Substitutions in a minibinder against formylmethanofuran dehydrogenase

The target was an archaeal formylmethanofuran dehydrogenase, possibly a single domain of it, with this sequence: MAEINLTLKKQPEFPLEADLISPDILAGKTQTEIKDLDLYLGNKTVKLGDYFEIKGKSGETKDLKIVIDGDLSNVKRIGEKMSAGEIVINGDVGMHVGNRMTGGKITVNGNTDDWAGAMLEGGELLINGNAGNYVGAAYRGFWKGMKDGVIKVSGKIGNEAMLWARNSKGANKWPTLYCGGAGAFLGIHNHGGTIVVDGDVDRCAGADQAWGTIVIKGSVSRKLPSYKKVGEVSEVELPNGEKIKGKFIEYSGDHSVKKETNGRLYIAA

The starting binder was a helical protein of 74 residues: DDIESLLLRLYLIFDAIFGRIILRIRSILKKNNFRHLYRLLEDYIHKRFWSLFYKIFDDLDDDELLRFFEEEEE

In silico complex, binder last:
Amino acid sequence: MAEINLTLKKQPEFPLEADLISPDILAGKTQTEIKDLDLYLGNKTVKLGDYFEIKGKSGETKDLKIVIDGDLSNVKRIGEKMSAGEIVINGDVGMHVGNRMTGGKITVNGNTDDWAGAMLEGGELLINGNAGNYVGAAYRGFWKGMKDGVIKVSGKIGNEAMLWARNSKGANKWPTLYCGGAGAFLGIHNHGGTIVVDGDVDRCAGADQAWGTIVIKGSVSRKLPSYKKVGEVSEVELPNGEKIKGKFIEYSGDHSVKKETNGRLYIAA
Amino acid sequence: DDIESLLLRLYLIFDAIFGRIILRIRSILKKNNFRHLYRLLEDYIHKRFWSLFYKIFDDLDDDELLRFFEEEEE
């Protein structure tokens, strides 16, 4: 596997748009060509080489691993539209990491800001830390968000995770989120996404869910009254076939959407 | 009915209005050469406005929310 190493050598004064940092874009380029890539810094363009030290050799997209070192908290959109290959970020990273991914794998060894994995269509986004709001969500104003792929966050995430998650018409596309804890409006407007939370969840989990599966292994601060208890189970079978063992109260909802919904909310008993 | 139902109703009203505004702005700035400016503006607005919105509604106590809705009924 070919490997490019990027080390942040200079902190950007404004958010740096790094949507060109992906295996798809760097594939087949020399170090000089990578250094010469234009990135937006606010309303100006700068060279990638002004902010990153570059080592290693690129290769074909599917065989390229990009390792990025530094505090990238002001660096946005790393891995945007990524289709294959691998990115490993050793540090915190800014907004929109992995947005619109269709394939490949991103690993963040640190925290992310908002919109991690927004509009995901496939691939795997692994965050070994906390994430901000809108994990796996649709951008504001859209009705179709995450359609496929897997996001795993070991720590806590913010509000409105999986907003408008949507199982595409077609077989076995189950957009899935795993996280350690979540804020308010988890799975708001969910249309077929799967969400598994190891810890606690704030208000309004499953608000306006039409269908989908939300499993909460911790406590919920306030359950929506529009969710109706339909039973207790000793395991939950997820749409992807995974089985989650434990004692759960099964709720159907969100019935505020319409009288017949296929949404499920499971809360540890 | 309860505080969580009231909070959801406020969210849906706010989202409907703001969503329409955002879609109109996106329609206007459709060309690629304006994309980076739209990204900057949207991210800035999100960081300041939406984060404050959620802080306000996450931190409100039940009495404050109930008084808000009682005033709207008049």
């Amino acid at each position: 596997m070919a490997e490019i190493n990027l080390t942040l050598k200079k902190q950007p004064e404004f958010p740096l748009e790094a949507d060109l940092i992906s295996p798809d874009i760097l594939a087949g380029k020399t170090q000089t060509e990578i250094k010469d890539l234009d990135l937006y810094l606010g309303n100006k363009t700068v060279k990638l080489g002004d902010y990153f030290e570059i080592k290693g050799k690129s290769g074909e997209t599917k065989d390229l691993k990009i390792v990025i070192d530094g505090d990238l908290s002001n660096v946005k959109r790393i891995g945007e539209k990524m289709s294959a290959g691998e990115i490993v970020i050793n540090g915190d990273v800014g907004m929109h990491v992995g947005n619109r991914m269709t394939g490949g794998k991103i690993t963040v060894n640190g925290n992310t800001d908002d919109w991690a994995g927004a509009m995901l269509e496939g691939g795997e986004l692994l965050i070994n830390g906390n994430a901000g709001n809108y994990v796996g969500a649709a951008y504001r104003g859209f009705w179709k968000g995450m359609k496929d792929g897997v996001i795993k966050v070991s720590g806590k995430i913010g509000n409105e995770a999986m907003l408008w998650a949507r199982n595409s018409k077609g077989a076995n596309k189950w957009p899935t989120l795993y996280c350690g804890g979540a804020g308010a409006f988890l799975g708001i407007h969910n249309h077929g996404g799967t969400i598994v939370v190891d810890g606690d969840v704030d208000r309004c989990a499953g608000a306006d869910q039409a269908w989908g599966t939300i499993v909460i292994k911790g406590s919920v601060s306030r359950k929506l009254p529009s969710y109706k208890k339909v039973g207790e189970v000793s395991e939950v079978e997820l749409p992807n076939g995974e089985k989650i063992k434990g004692k759960f109260i099964e709720y159907s909802g969100d019935h505020s959407v319409k009288k017949e919904t296929n949404g499920r909310l499971y809360i540890a008993a | 009915d309860d505080i969580e139902s009231l909070l959801l109703r406020l969210y849906l009203i706010f989202d409907a209005i703001f969503g329409r505004i955002i879609l109109r702005i996106r329609s206007i700035l459709k060309k690629n050469n304006f994309r980076h400016l739209y990204r900057l503006l949207e991210d800035y607005i999100h960081k300041r406005f939406w984060s404050l919105f959620y802080k306000i509604f996450d931190d409100l106590d039940d009495d404050e929310l109930l008084r808000f809705f009682e005033e709207e009924e008049e």

The site consisted almost entirely of target loops. It mixed basic residues (Arg77, Arg140, Arg203, Arg222) and acidic ones (Asp113, Asp114, Glu160) with aromatic and nonpolar side chains (Trp115, Tyr134, Phe185, Ile188). Every structure and binding outcome here came from computation rather than experiment. Each design was made from the best one so far, called the parent, and compared with it.

Design 1. Y11R in helix 1 was combined with H46D in helix 2. Neither old residue had known partners, because the starting binder could not be placed reliably on the target. The pair was a probable improvement, and a large one. Arg11 formed a salt bridge with target Glu160 and lay against Phe185 and Ile188, though it also came near the positive Arg140. Binder Asp46 paired with that same Arg140. Complementary charges on two helices may have fixed the binder's orientation, but the credit could not be divided. This design became the parent.

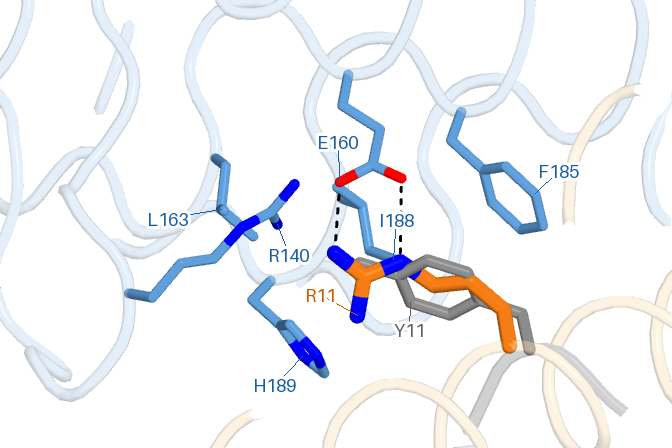
Y11R among target Arg140, Glu160, Phe185 and Ile188, with the old side chain in gray, the new one in orange and target residues in blue. Each close-up shows one of several predicted models, with close polar atoms joined by dashes; the discussion ignores those that don't recur across predictions.

Design 2. D2Q changed a residue near the binder's N-terminus that touched target Pro225, and R11N replaced the arginine paired with target Glu160. The predicted verdict on binding was strongly unfavorable. The binder no longer had a well-defined position. Asparagine is short and neutral, so it presumably could not replace the salt bridge, although D2Q may also have contributed.

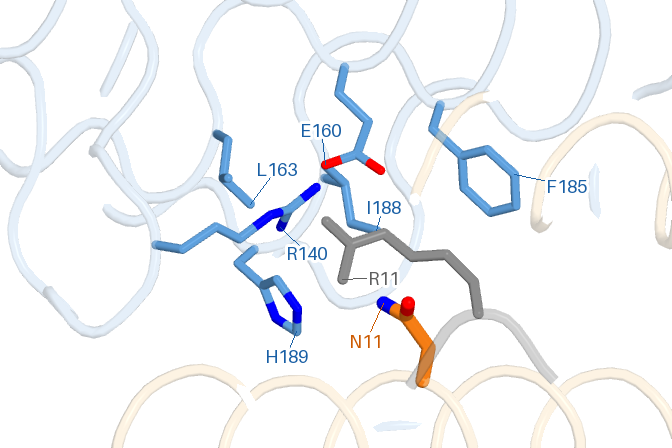
R11N near target Glu160, Phe185 and Ile188.

Design 3. R11D, D46Y and W50M altered the binder's salt bridges to target Glu160 and Arg140, along with a helix 2 tryptophan that rested against Arg140. In the model, the binder ended up binding much worse. No dependable complex emerged. Both charge pairs had been removed, and Asp11 would have faced another acid in Glu160, which plausibly explained the loss.

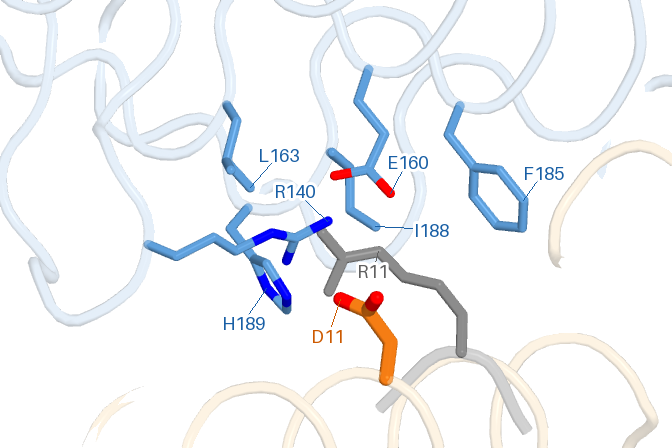
R11D with target Arg140, Glu160 and Phe185.

Design 4. D2Q and R11E were joined by Y54Q. Binder Asp2 had touched target Pro225, Arg11 had paired with Glu160, and Tyr54 in helix 2 had lain across Asn159, Glu160 and Phe185, hydrogen bonding to Glu160. The variant's computed affinity was far lower than the parent's. Its placement was again uncertain. Glutamate has more reach than aspartate but the same charge, so repulsion from Glu160 was a likely cause, perhaps compounded by losing the tyrosine ring.

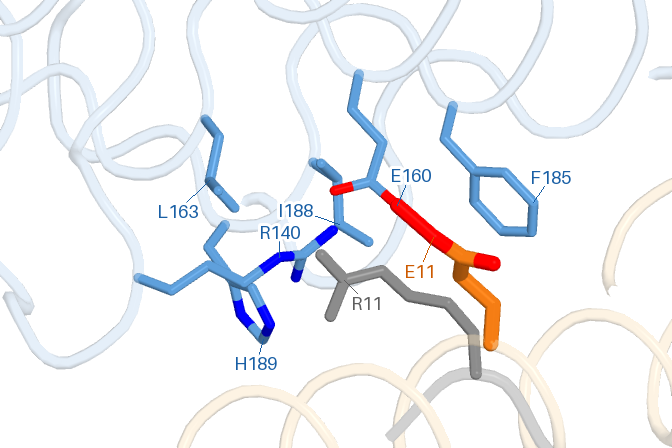
R11E beside target Glu160, Phe185 and Ile188.

Design 5. F34L and W50T both fell in helix 2. Phe34 had made no lasting contact with the target, while Trp50 had leaned on target Arg140. The outcome was a predicted gain in binding. Leu34 also stayed clear of the target, but Thr50 hydrogen bonded to target Tyr134 and Arg140 and nestled against Tyr134. Elsewhere, binder Asp15 gained a salt bridge to Arg140, and Asp46 gained contact and a hydrogen bond with target Trp115. A small hydroxyl side chain may have let these polar groups settle together, though W50T was not tested alone. Both substitutions were carried forward.

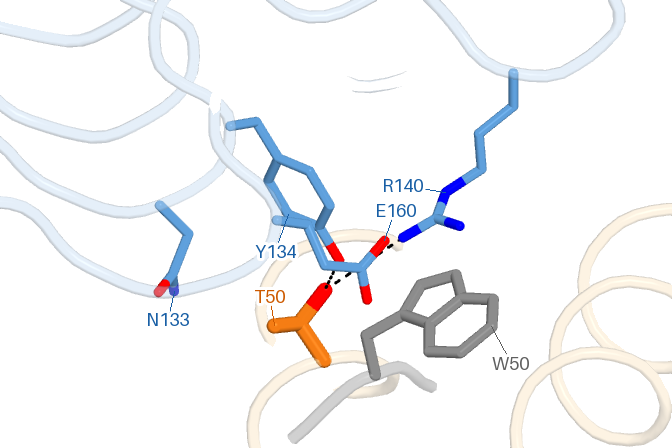
W50T next to target Tyr134 and Arg140.

Design 6. L7I and R11H changed helix 1, where Leu7 had touched target Cys204 and Arg11 had engaged Glu160, Phe185 and Ile188. Together they were a probable impairment, and a severe one. Ile7 met Phe185 instead of Cys204, and His11 kept the arginine's neighbors but offered Glu160 a hydrogen bond in place of a salt bridge. Binder Leu12 picked up target His189, while Phe57 lost Ala184. Since histidine is mostly uncharged, the result again suggested a need for positive charge at position 11, with L7I as a possible second cause.

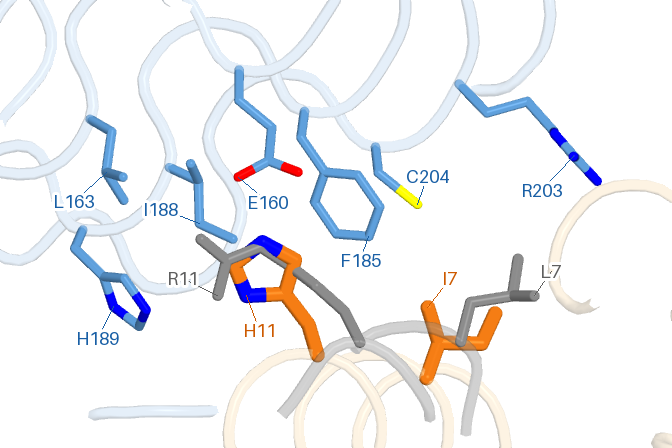
R11H and L7I among target Glu160, Phe185, Ile188 and Cys204.

Design 7. L40K, K47S and Y54W were spread along helix 2. Leu40 had rested on target Pro15 and Gly42, Lys47 had touched Met95 and paired with Asp113 and Asp114, and Tyr54 had contacted Asn159, Glu160 and Phe185. The computed verdict was heavily unfavorable. The model could not settle on a binding position. Burying a lysine, abandoning the acidic pair or exchanging the tyrosine hydroxyl for a bulkier ring could each have been responsible.

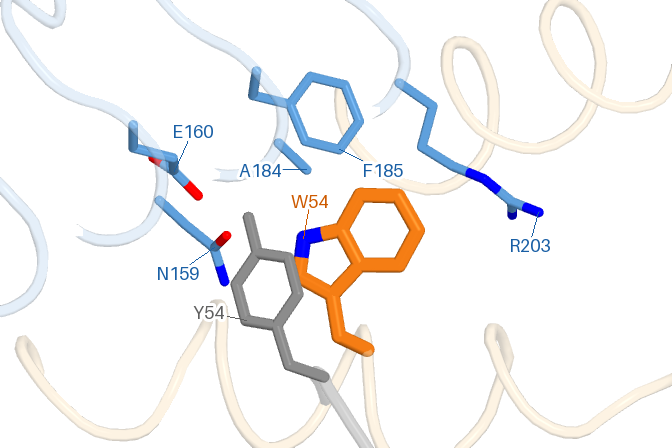
Y54W near target Asn159, Glu160 and Phe185.

Design 8. L7D, F57Q and D62Y changed one residue in each helix. Leu7 had touched target Cys204, Phe57 had covered Ala184, Phe185 and Arg203, and Asp62 had paired with Arg222. The binder was predicted to bind far worse. Asp7 formed its own salt bridge to Arg222 and Gln57 hydrogen bonded to Arg203, but Tyr62 found no regular partner. Although binder Leu23 reached target Gly141, binder Glu4, Leu8 and Tyr54 lost close contact with target Cys204, Phe185 and Glu160, respectively. The new polar bonds apparently did not repay the lost nonpolar contact.

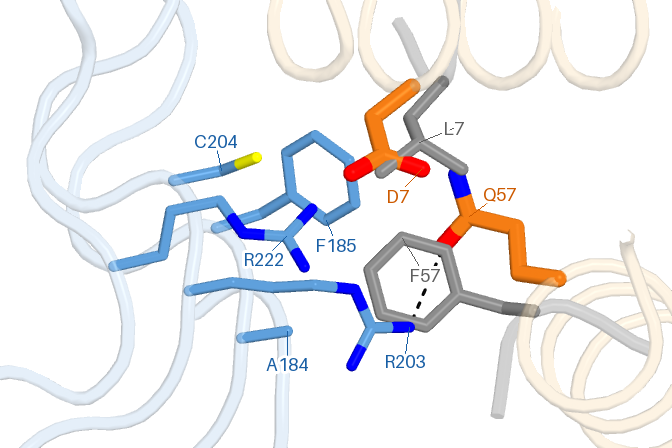
L7D and F57Q with target Phe185, Arg203, Cys204 and Arg222.

Design 9. E4D shortened a helix 1 residue that paired with target Arg222 and touched Cys204 and Leu224. N33G changed a binder loop residue with no persistent target contact. The variant's modelled affinity was lower than the parent's. Asp4 kept the salt bridge and Leu224, but traded Cys204 for Pro225. The longer glutamate may have fitted better, or glycine may have loosened the loop.

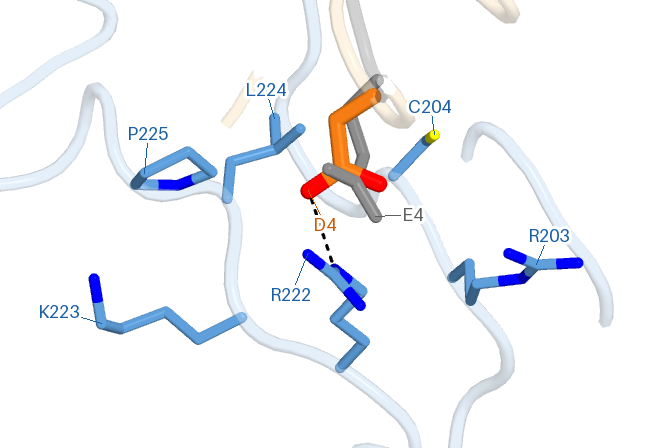
E4D beside target Cys204, Arg222, Leu224 and Pro225.

Design 10. R39Y and L40M replaced neighbors in helix 2. Arg39 had paired with target Asp19 and Glu80 while lying against Glu17 and the similarly charged Arg77, and Leu40 had touched Pro15 and Gly42. The expected outcome was a large loss of binding. No trustworthy arrangement of the complex was found. Tyrosine cannot form those salt bridges, which seemed the likelier cause, although both replacements tried for Leu40 appeared in designs that fared poorly.

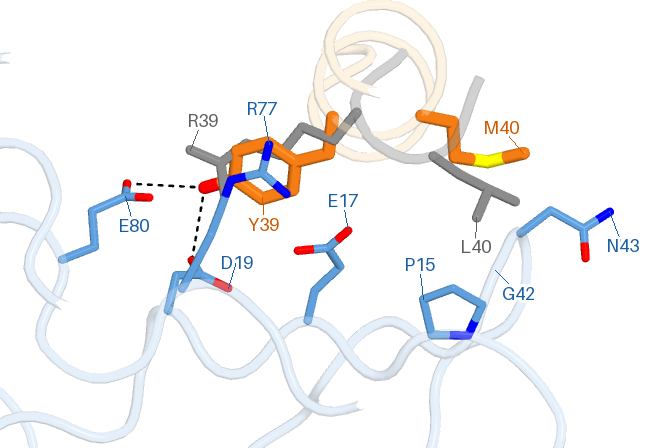
R39Y and L40M among target Pro15, Asp19, Gly42 and Glu80.

Design 11. F18K, D46T and D62K were made together. Phe18 in helix 1 had rested against target Arg140, Asp46 had engaged Arg140 and Trp115, and Asp62 had paired with Arg222. The combination was a probable wash. Lys18 only grazed target Tyr134 and Arg140, Thr46 still touched Trp115 without the polar bonds, and Lys62 had no consistent partner. Binder Leu40 exchanged target Gly42 for Phe14, and Lys47 lost Met95. The contacts did not explain why losing salt bridges cost so little, but those of Asp46 and Asp62 appeared dispensable here. The parent was retained.

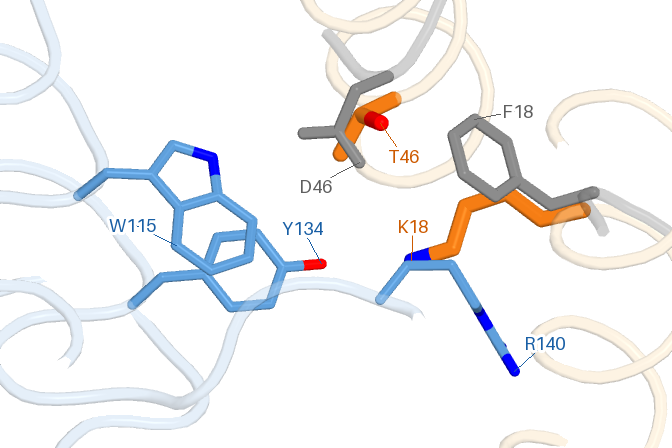
D46T and F18K near target Trp115, Tyr134 and Arg140.

Design 12. F18L, D46G and K47S replaced binder residues that had contacted, in turn, target Arg140, the Trp115 and Arg140 pair, and the patch of Met95, Asp113 and Asp114. The predicted verdict was sharply unfavorable. The binder's position became ambiguous. Because positions 18 and 46 had tolerated change in design 11, suspicion fell on K47S, shared with design 7. Glycine could also have weakened helix 2.

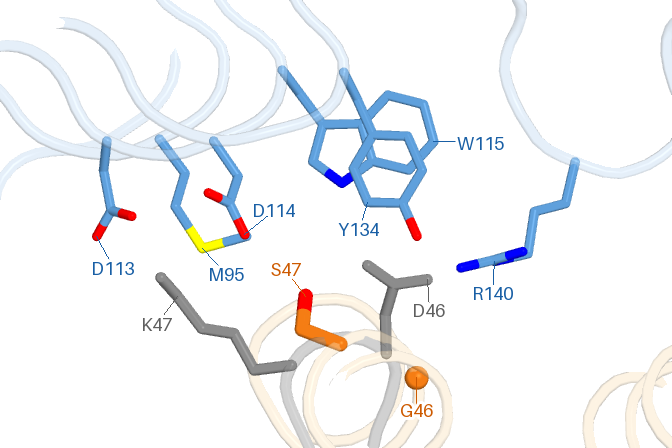
K47S and D46G, laid onto the parent's pose, with target Asp113, Asp114, Trp115 and Arg140.

Design 13. L8F and G19L in helix 1 were combined with E74Q at the C-terminus. Leu8 had touched target Phe185 and Ile188, whereas Gly19 and Glu74 had no regular target partners. According to the prediction, the binder ended up binding better. Phe8 kept the leucine's contacts and extended to target His189, Ala207 and Asp208. Leu19 reached target Arg140 and Gly141, while Gln74 remained uninvolved. The larger side chains probably filled unused space, and replacing glycine may have steadied the helix, though no single substitution was isolated. This design became the parent.

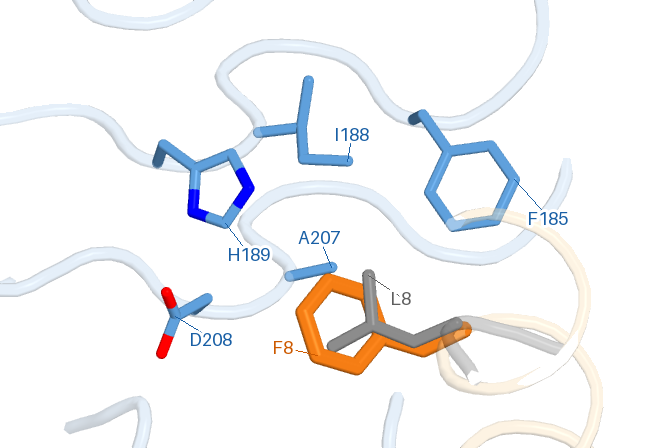
L8F among target Phe185, Ile188, His189, Ala207 and Asp208.

Design 14. D2T, N33G and F57K were applied next. Asp2 had only brushed target Pro225, Asn33 had stayed off the interface, and Phe57 had covered Ala184, Phe185 and Arg203. The variant's predicted affinity was far below the parent's. It could not be positioned with any certainty. Lysine would have removed an aromatic contact and put positive charge beside Arg203. That reading agreed with design 8, although changes at positions 2 and 33 had also accompanied earlier losses.

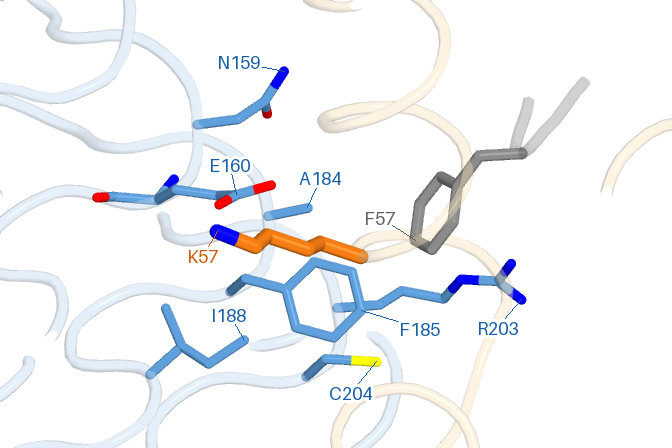
F57K, laid onto the parent's pose, near target Ala184, Phe185 and Arg203.

Design 13 was the best overall, carrying L8F, Y11R, G19L, F34L, H46D, W50T and E74Q. It had a confidently modelled interface and was predicted to bind far better than the start: DDIESLLFRLRLIFDAIFLRIILRIRSILKKNNLRHLYRLLEDYIDKRFTSLFYKIFDDLDDDELLRFFEEEEQ

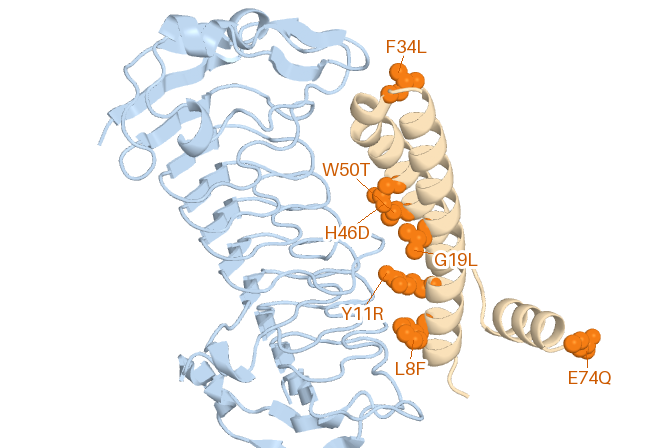
The final complex, with the target in pale blue, the binder in pale orange and side chains differing from the start as orange spheres.

The predictions favored a binder that covered the target's Phe185 region with large side chains while matching the surrounding charges. In helix 1, that meant arginine at position 11 for target Glu160, phenylalanine at 8 against Phe185 and Ile188, leucine at 7 and 19, and glutamate at 4 for Arg203 and Arg222. In helix 2, it meant Tyr54 and Phe57 near target Phe185, a small hydroxyl side chain at 50 for Tyr134 and Arg140, and leucine at 40. Binder Arg39 and Lys47 met the target's acidic patches, and Asp43 paired with target Lys76 and Arg77 but was never varied. Positions 18, 46 and 62 tolerated some change. Substitutions were always tested in groups, so individual preferences remained inferences, but the predictions argued against acidic or neutral residues at 11, polar replacements at 57, and removing the positive charge at 39 or 47.